# A nanobody against a Rhizobiaceae DUF4180 domain-containing protein

Target sequence: MTNTMEIAGTNVLVLAVDGPPIATEADGNDVISEAFSTEAQLIAIPVERLGPDFLRLETRLAGTVFQKFVNYHLRCAIVGDIAPLLENSKALTDFVRETNKGRSIWFLASLDDLRAKLTRMSA

Starting nanobody, numbered sequentially along the chain: QVKLQQSGGGLVQPGGSLRLSCAASESFSRNTLMGWYRQAPGNQRELVATIRLSGFARYADSVKGRFTISRDNAKNTVYLQMNNLEPGDTAVYYCNLIVFKKGQDAKEYWGQGTQVTVSS

Predicted complex (target, then binder):
Amino acid sequence: MTNTMEIAGTNVLVLAVDGPPIATEADGNDVISEAFSTEAQLIAIPVERLGPDFLRLETRLAGTVFQKFVNYHLRCAIVGDIAPLLENSKALTDFVRETNKGRSIWFLASLDDLRAKLTRMSA
Amino acid sequence: QVKLQQSGGGLVQPGGSLRLSCAASESFSRNTLMGWYRQAPGNQRELVATIRLSGFARYADSVKGRFTISRDNAKNTVYLQMNNLEPGDTAVYYCNLIVFKKGQDAKEYWGQGTQVTVSS
């Protein structure tokens, strides 16, 4: 079940764990549309909602979708355990590390981690 | 089809103020983002400010504290109040509207542009 909630002063669209995979650019557009209709400033996407190709860097899907979020001034947190994926890809490990240094897109273990991050940034 | 009509702009001395207006031909909805961009000669177009229907606004660092974006929903109009203008603010200013719709790529609309010149 998809729901909006306030986390550390930010209105967050939290996608449900169960639901159709985010597998195409059009799926990304749907998420963006929902974020604006709900007045969300940030989108929390459970790892379970990612289609099997989303984090395969050769598809450019993640980069394309994340760039749209940035272009439309939305932040995004991918929430959950991605360690198995990182063990099999140095490129993805580097991508996640560099992405996490920014202020817009993060890979985080939990919504509690998101709250902590947003609290530190809300100065 | 949405049309954006800009007004305002002109020549002003450093330290001066101007107010830009951008009127949309249709009513706004929550599925929209409106804003101002600017482009100086020889430069890329850059973000100045955005505002949602709710009033949530964002600003480029270079204009924070000096520029204020606002909206009048009854007139379908967004404003940019520019205070303490500097020569570096000289540019053509463009109003931008982005409309988001489920299942579709976002649609972008641009105003015709208005010149702002800050010169002593």
């Amino acid at each position: 079940m998809t729901n909006t909630m306030e986390i550390a002063g930010t209105n967050v669209l939290v996608l449900a764990v169960d639901g159709p995979p985010i597998a195409t650019e059009a799926d990304g557009n749907d998420v963006i549309s929902e974020a604006f209709s709900t007045e969300a400033q940030l989108i929390a996407i459970p790892v379970e909602r990612l289609g099997p190709d989303f984090l395969r860097l050769e598809t450019r899907l993640a980069g394309t979708v994340f760039q749209k979020f940035v272009n439309y001034h939305l932040r995004c947190a991918i929430v959950g355990d991605i360690a198995p994926l990182l063990e099999n890809s140095k490129a993805l490990t580097d991508f996640v590390r560099e992405t996490n240094k920014g202020r817009s897109i993060w890979f985080l273990a939990s919504l509690d981690d998101l709250r902590a991050k947003l609290t530190r940034m809300s100065a | 089809q949405v049309k954006l009509q800009q007004s305002g702009g002109g020549l002003v001395q450093p330290g001066g103020s101007l107010r830009l207006s951008c009127a949309a031909s249709e009513s706004f909805s929550r599925n929209t983002l409106m804003g101002w961009y600017r482009q100086a000669p020889g430069n890329q177009r850059e973000l100045v400010a955005t505002i949602r229907l709710s009033g949530f606004a964002r600003y480029a660092d270079s204009v924070k504290g000096r520029f204020t974006i606002s909206r009048d929903n009854a007139k379908n109009t967004v404003y940019l109040q520019m205070n303490n203008l500097e020569p570096g603010d000289t540019a053509v200013y463009y109003c931008n509207l982005i409309v988001f719709k489920k299942g579709q790529d976002a649609k972008e609309y641009w105003g015709q542009g208005t010149q702002v010149t800050v010169s002593s």

All structures and binding effects described here were predicted by computation, not measured.

## The rim around target Ser37 and Glu39

Relative to the starting design, which served as the first parent (the best design so far), Arg30→His was predicted to bind about the same. In CDR1, Arg30 had rested against target Ser37 and Glu39, forming a salt bridge with the latter. Histidine made no lasting contact, which suggested that the bridge contributed little. The parent was kept.

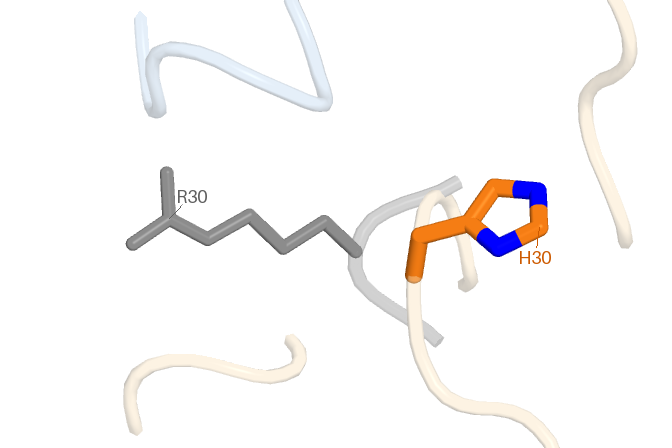
Arg30→His, with the old binder laid onto the new pose and no target residue near enough to draw (in close-ups, old side chains are gray, new ones orange and target residues blue). Dashes in these pictures mark polar contacts in a single prediction; some don't hold up in repeat predictions, and the text doesn't count them.

Arg52→Asn/Leu53→Phe/Phe100→Gly was flagged for a large predicted affinity loss and dropped. In CDR2, Arg52 had lain against target Phe36 and hydrogen-bonded to the Ala40 backbone, while Leu53 only grazed Glu39. Phe100, in CDR3, had covered target Ile32, Phe36 and Tyr72. The design could not be placed reliably on the target. Removing an aromatic ring from that hydrophobic patch was a plausible cause, though any of the edits could have contributed.

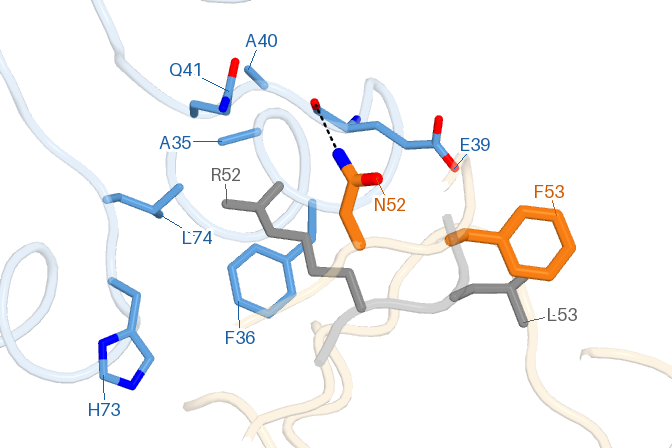
Arg52→Asn and Leu53→Phe near target Phe36, Glu39 and Ala40.

With Leu53→Gly/Gln104→Tyr, the binder was expected to grip more loosely than the parent, which stayed. Glycine gave up the faint touch on target Glu39, and tyrosine in CDR3 merely brushed target Asn29, as glutamine had. Binder Arg52 even gained contacts with target Ala35 and Glu39, so the contacts did not explain the loss.

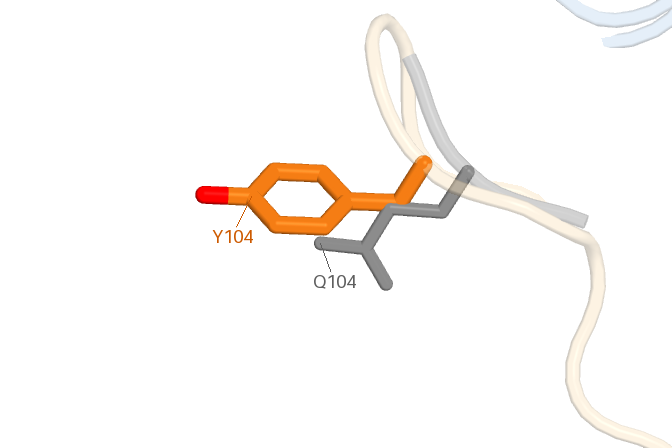
Gln104→Tyr, with no target residue close enough to draw.

## The helical face and its neighbouring loops

Compared with the parent, Arg30→Ser/Gly103→Asn/Asp105→Phe was predicted to bind far worse and was discarded. In CDR3, the Gly103 backbone had hydrogen-bonded to target Asp30, and Asp105 to target Asn29. No trustworthy pose emerged. Besides removing the Arg30 salt bridge, the edits added bulk at the glycine and put a nonpolar ring in a polar site; their effects could not be separated.

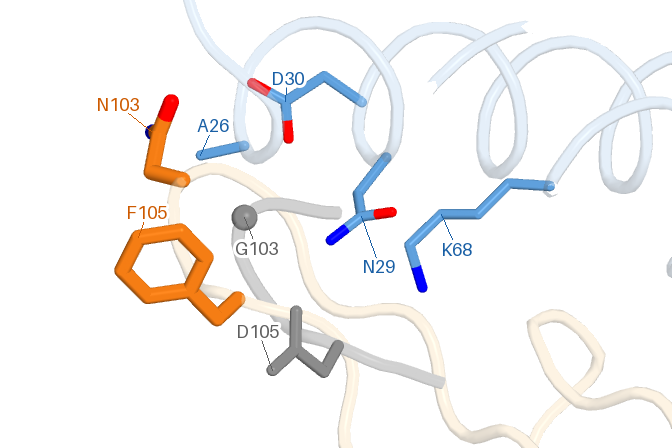
Asp105→Phe and Gly103→Asn near target Ala26, Asn29, Asp30 and Lys68.

The prediction for Arg52→Ile/Phe56→Tyr was a steep fall in affinity, so the parent remained. Its Phe56, in CDR2, had leaned on target Gln41. The new pose was too uncertain to interpret, but tyrosine added only a hydroxyl, whereas isoleucine lacked arginine's reach and could not donate a side-chain hydrogen bond to the target Ala40 backbone. That made position 52 the likelier culprit.

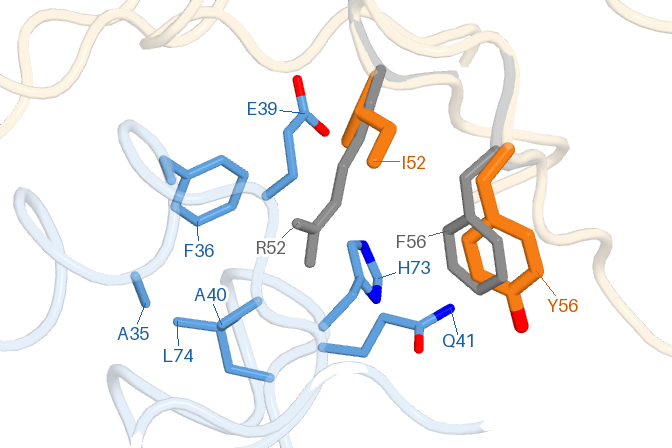
Arg52→Ile and Phe56→Tyr, laid onto the parent's pose near target Phe36, Ala40 and Gln41.

Once Leu33→Tyr/Lys101→Arg/Asp105→Glu was made, the modelled grip was far weaker, and the design was set aside. Leu33, in CDR1, had sat against target Phe36; in CDR3, Lys101 had skimmed target Ser33 and Asp105 had bonded to Asn29. Every replacement was larger and may have crowded the interface, but without a dependable pose this remained a guess.

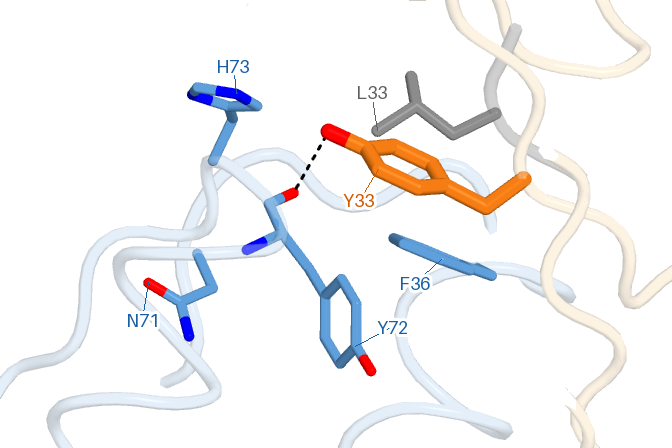
Leu33→Tyr beside target Phe36, Asn71, Tyr72 and His73.

Against the parent, Arg52→Asp/Arg58→Tyr/Phe100→Ile was computed to bind far worse and was not kept. Arg58, in CDR2, had packed against and hydrogen-bonded to target His73. Again no reliable pose was found. Aspartate brought negative charge near target Glu39, and isoleucine offered the target's Phe36 and Tyr72 no aromatic partner; either could have hurt.

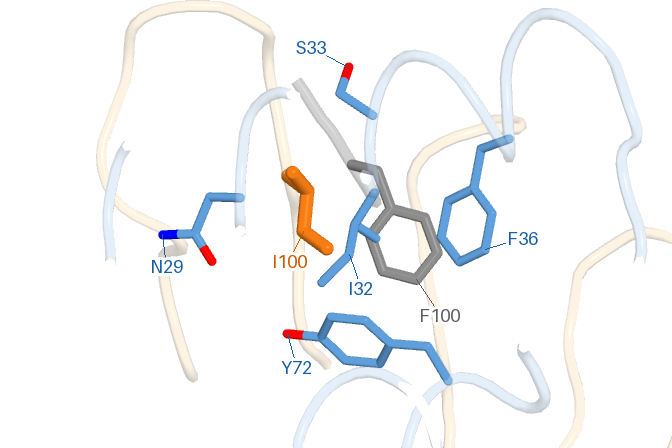
Phe100→Ile among target Ile32, Ser33, Phe36 and Tyr72.

Gly103→Ile was flagged for a large predicted affinity loss, leaving the parent in place. The glycine had held its backbone within hydrogen-bonding distance of target Asp30, and this edit alone left the binder without a convincing pose. Glycine permits close approach and unusual backbone angles, so a branched side chain probably either collided with the target helix or distorted CDR3.

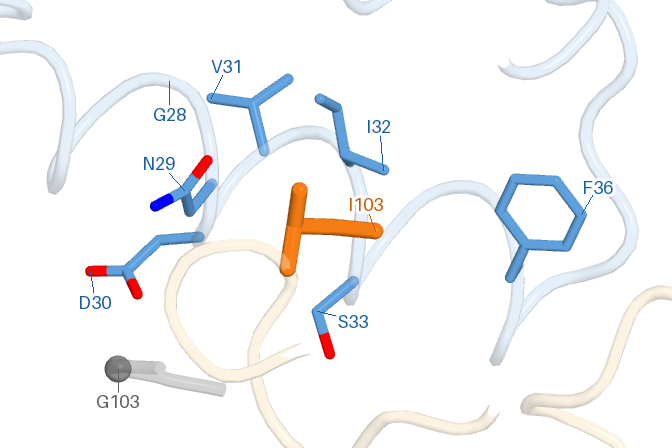
Gly103→Ile, laid onto the parent's pose near target Asn29, Asp30 and Ser33.

## CDR2 and its surroundings

With Leu53→Lys, the binder was predicted to grip more tightly, and this design became the parent. Lysine only grazed target Glu39, just as leucine had, so direct contact did not account for the gain. A polar side chain may simply have suited this acidic edge better than a hydrophobic one.

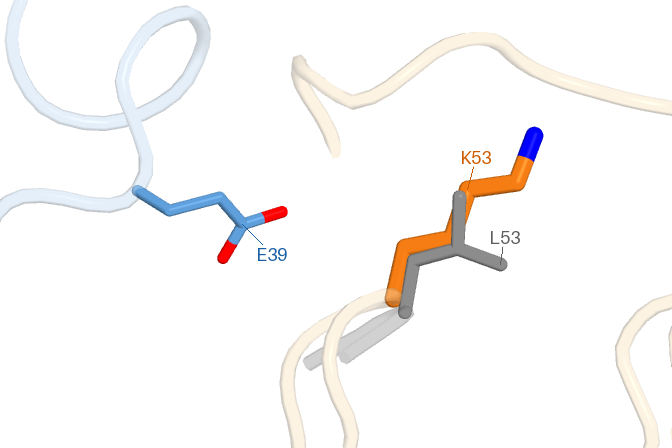
Leu53→Lys beside target Glu39.

Relative to this parent, Arg30→Tyr/Phe56→Tyr/Gln104→Ser was predicted to bind worse and was dropped. Arg30 by now only brushed target Phe36 and Ser37, and Tyr30 made no stable contact. Tyr56 kept the packing on target Gln41, while Ser104 lost a backbone hydrogen bond that Gln104 made to target Asn29. Elsewhere, binder Arg52 gained a salt bridge to target Glu39, but binder Asn31 lost its bond to target Ser33. No single cause stood out.

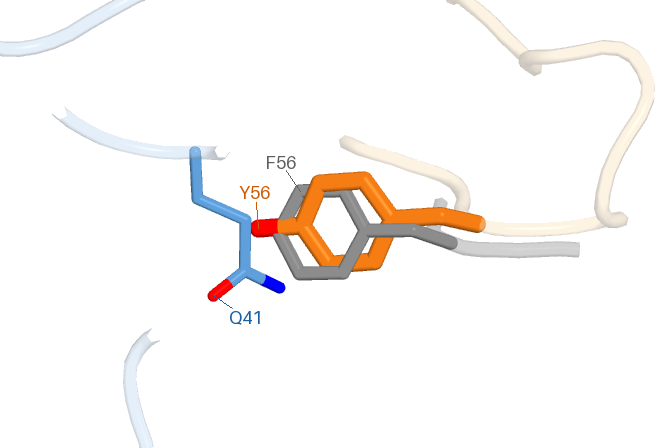
Phe56→Tyr against target Gln41.

For Arg30→Asn/Ser54→Arg/Phe100→Thr, the forecast was a large affinity loss, and the parent stayed. Ser54, in CDR2, had hydrogen-bonded to target Glu39, and Phe100 had spanned target Ile32, Ser33, Phe36 and Tyr72. The design had no credible pose. Arginine may have been too long for the serine's place despite its complementary charge, and threonine too small and polar to replace the ring.

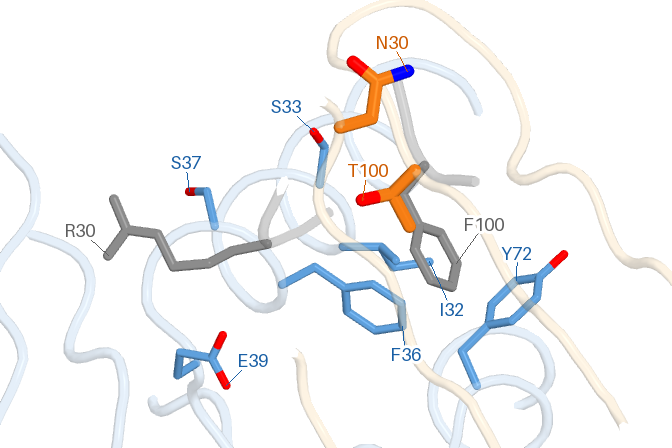
Phe100→Thr and Arg30→Asn near target Ile32, Phe36, Ser37, Glu39 and Tyr72.

Once Arg58→Asn/Lys102→Arg was made, the expected grip tightened, and both edits were carried forward. Asn58 still rested on target His73 but lost the hydrogen bond. In CDR3, Arg102 kept lysine's packing on target Asp30 and added a salt bridge. Arginine's guanidinium group pairs well with a carboxylate, which offered a plausible explanation, although neither edit was tested alone.

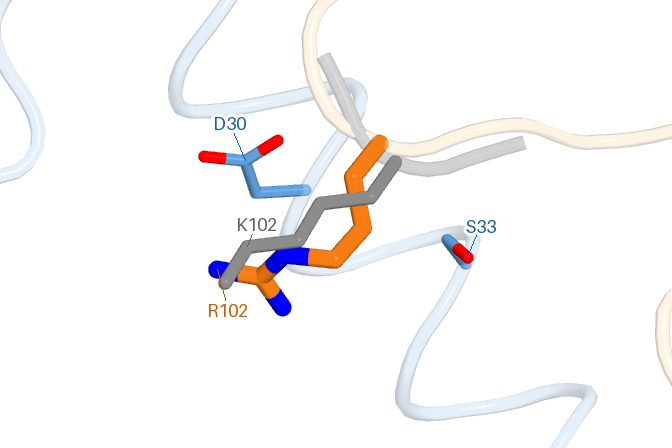
Lys102→Arg near target Asp30 and Ser33.

Compared with that parent, Lys53→Ser/Phe56→Ile/Lys101→Arg was predicted to bind better and replaced it. Lys53 had made no lasting contact, whereas the short serine hydrogen-bonded to target Glu39. Ile56 preserved the packing on target Gln41, and Arg101, like lysine, only skimmed target Asn29 and Ser33. Binder Thr50 gained a hydrogen bond to target His73, and binder Arg52 gained one to the target Ala35 backbone and packed against Glu39. CDR2 seemed better seated, but the credit belonged to the set.

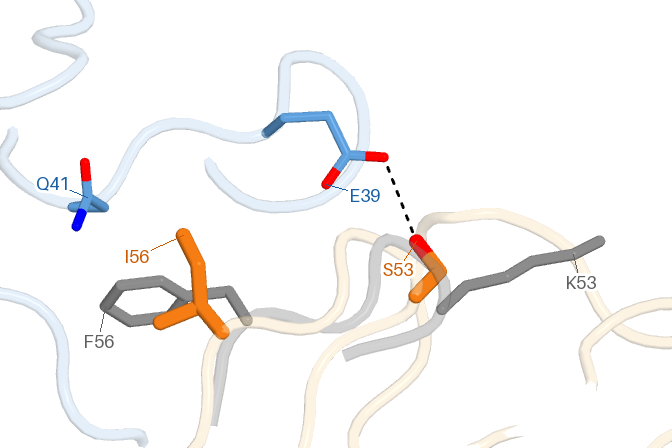
Phe56→Ile and Lys53→Ser beside target Gln41 and Glu39.

## CDR3 along the target helix

Ile98→Leu/Arg101→Ser/Gly103→Leu was flagged for a large predicted affinity loss and discarded. Leu98 still packed on target Tyr72, but Ser101 lost arginine's light contacts and Leu103 lost the backbone bond to target Asp30. More distant hydrogen bonds from binder Arg30, Thr50 and Arg52 also disappeared. Given the earlier isoleucine result, bulk at position 103 may have shifted the whole binder.

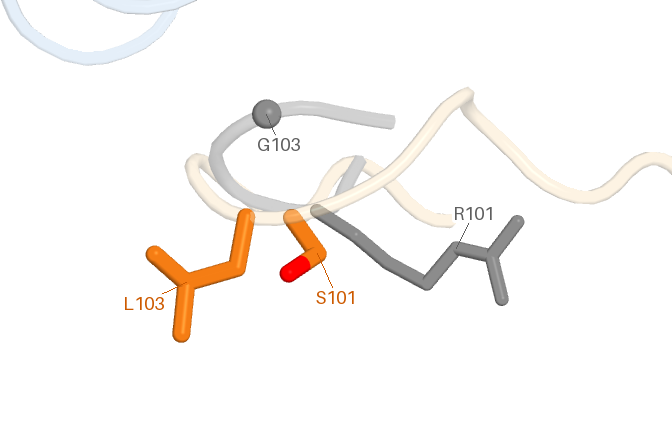
Gly103→Leu and Arg101→Ser, with the old binder laid onto the new pose and no target residue near enough to draw.

With Gln104→Met, the binder was expected to grip about as tightly as the parent, which was retained. The hydrogen bond to target Asn29 came from the backbone and survived, so the glutamine amide appeared dispensable. Binder Leu33 gained packing on target Tyr72, while binder Arg102 lost its packing on target Asp30.

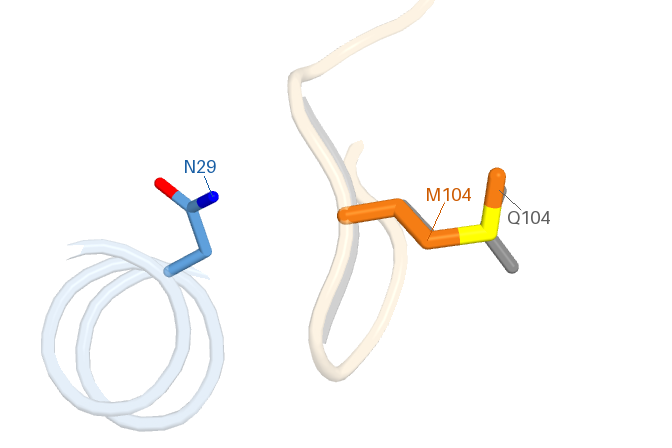
Gln104→Met beside target Asn29.

Relative to the parent, Ser53→Ala/Gly103→Ala/Ala106→Tyr was predicted to bind far worse and was not adopted. Ala53, lacking a hydroxyl, lost the bond to target Glu39, although Ala103 kept the backbone bond to target Asp30. In CDR3, Ala106 had just reached target Tyr72; tyrosine packed on Asn29, Ile32 and Tyr72 and bonded to the Asn29 backbone. However, binder Asp105 lost its bond to target Asn29, and binder Arg30 lost contacts with target Ser37 and Glu39. The new packing apparently did not make up for the disturbed polar contacts.

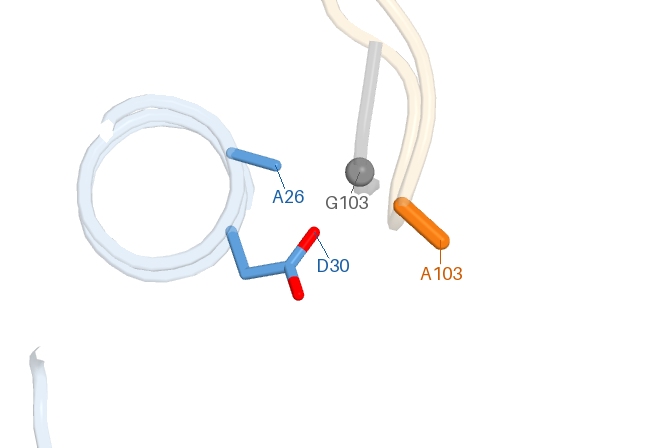
Gly103→Ala near target Ala26 and Asp30.

## The whole interface

The best design carried Leu53→Ser/Phe56→Ile/Arg58→Asn/Lys101→Arg/Lys102→Arg. It was predicted to bind far better than the start, with a confidently modelled interface.

Final sequence: QVKLQQSGGGLVQPGGSLRLSCAASESFSRNTLMGWYRQAPGNQRELVATIRSSGIANYADSVKGRFTISRDNAKNTVYLQMNNLEPGDTAVYYCNLIVFRRGQDAKEYWGQGTQVTVSS

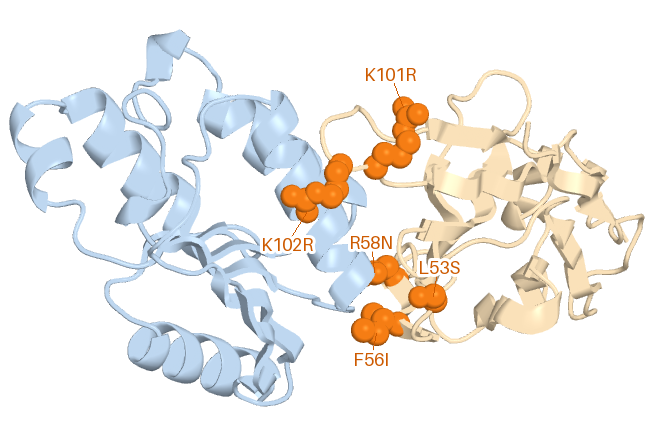
The final complex, with the target pale blue, the binder pale orange and the side chains that differ from the start as orange spheres.

The predictions favored hydrophobic cover for target Ile32, Phe36 and Tyr72, supplied by binder Phe100 with Leu33 and Ile98. They also favored the long Arg52, which lay over target Phe36 and bonded to the Ala35 and Ala40 backbones. Every design replacing Phe100 or Arg52 fared far worse, though always alongside other edits.

Around that core, the favored design offered small hydroxyl side chains to target Glu39 (binder Ser53 and Ser54) and His73 (binder Thr50), and an amide to target Ser33 and Ser37 (binder Asn31). Binder Asp105 paired with target Asn29 and Lys68, despite the like charge of nearby Glu25. Binder Arg102 packed on target Asp30, although its salt bridge was absent from the final model. Binder positions 30 and 104 each tolerated a lone substitution.

Above all, the predictions favored keeping binder Gly103 close to target Asp30. They argued against bulk there, against shrinking binder residues 52 and 100, and against adding packing at the expense of existing hydrogen bonds.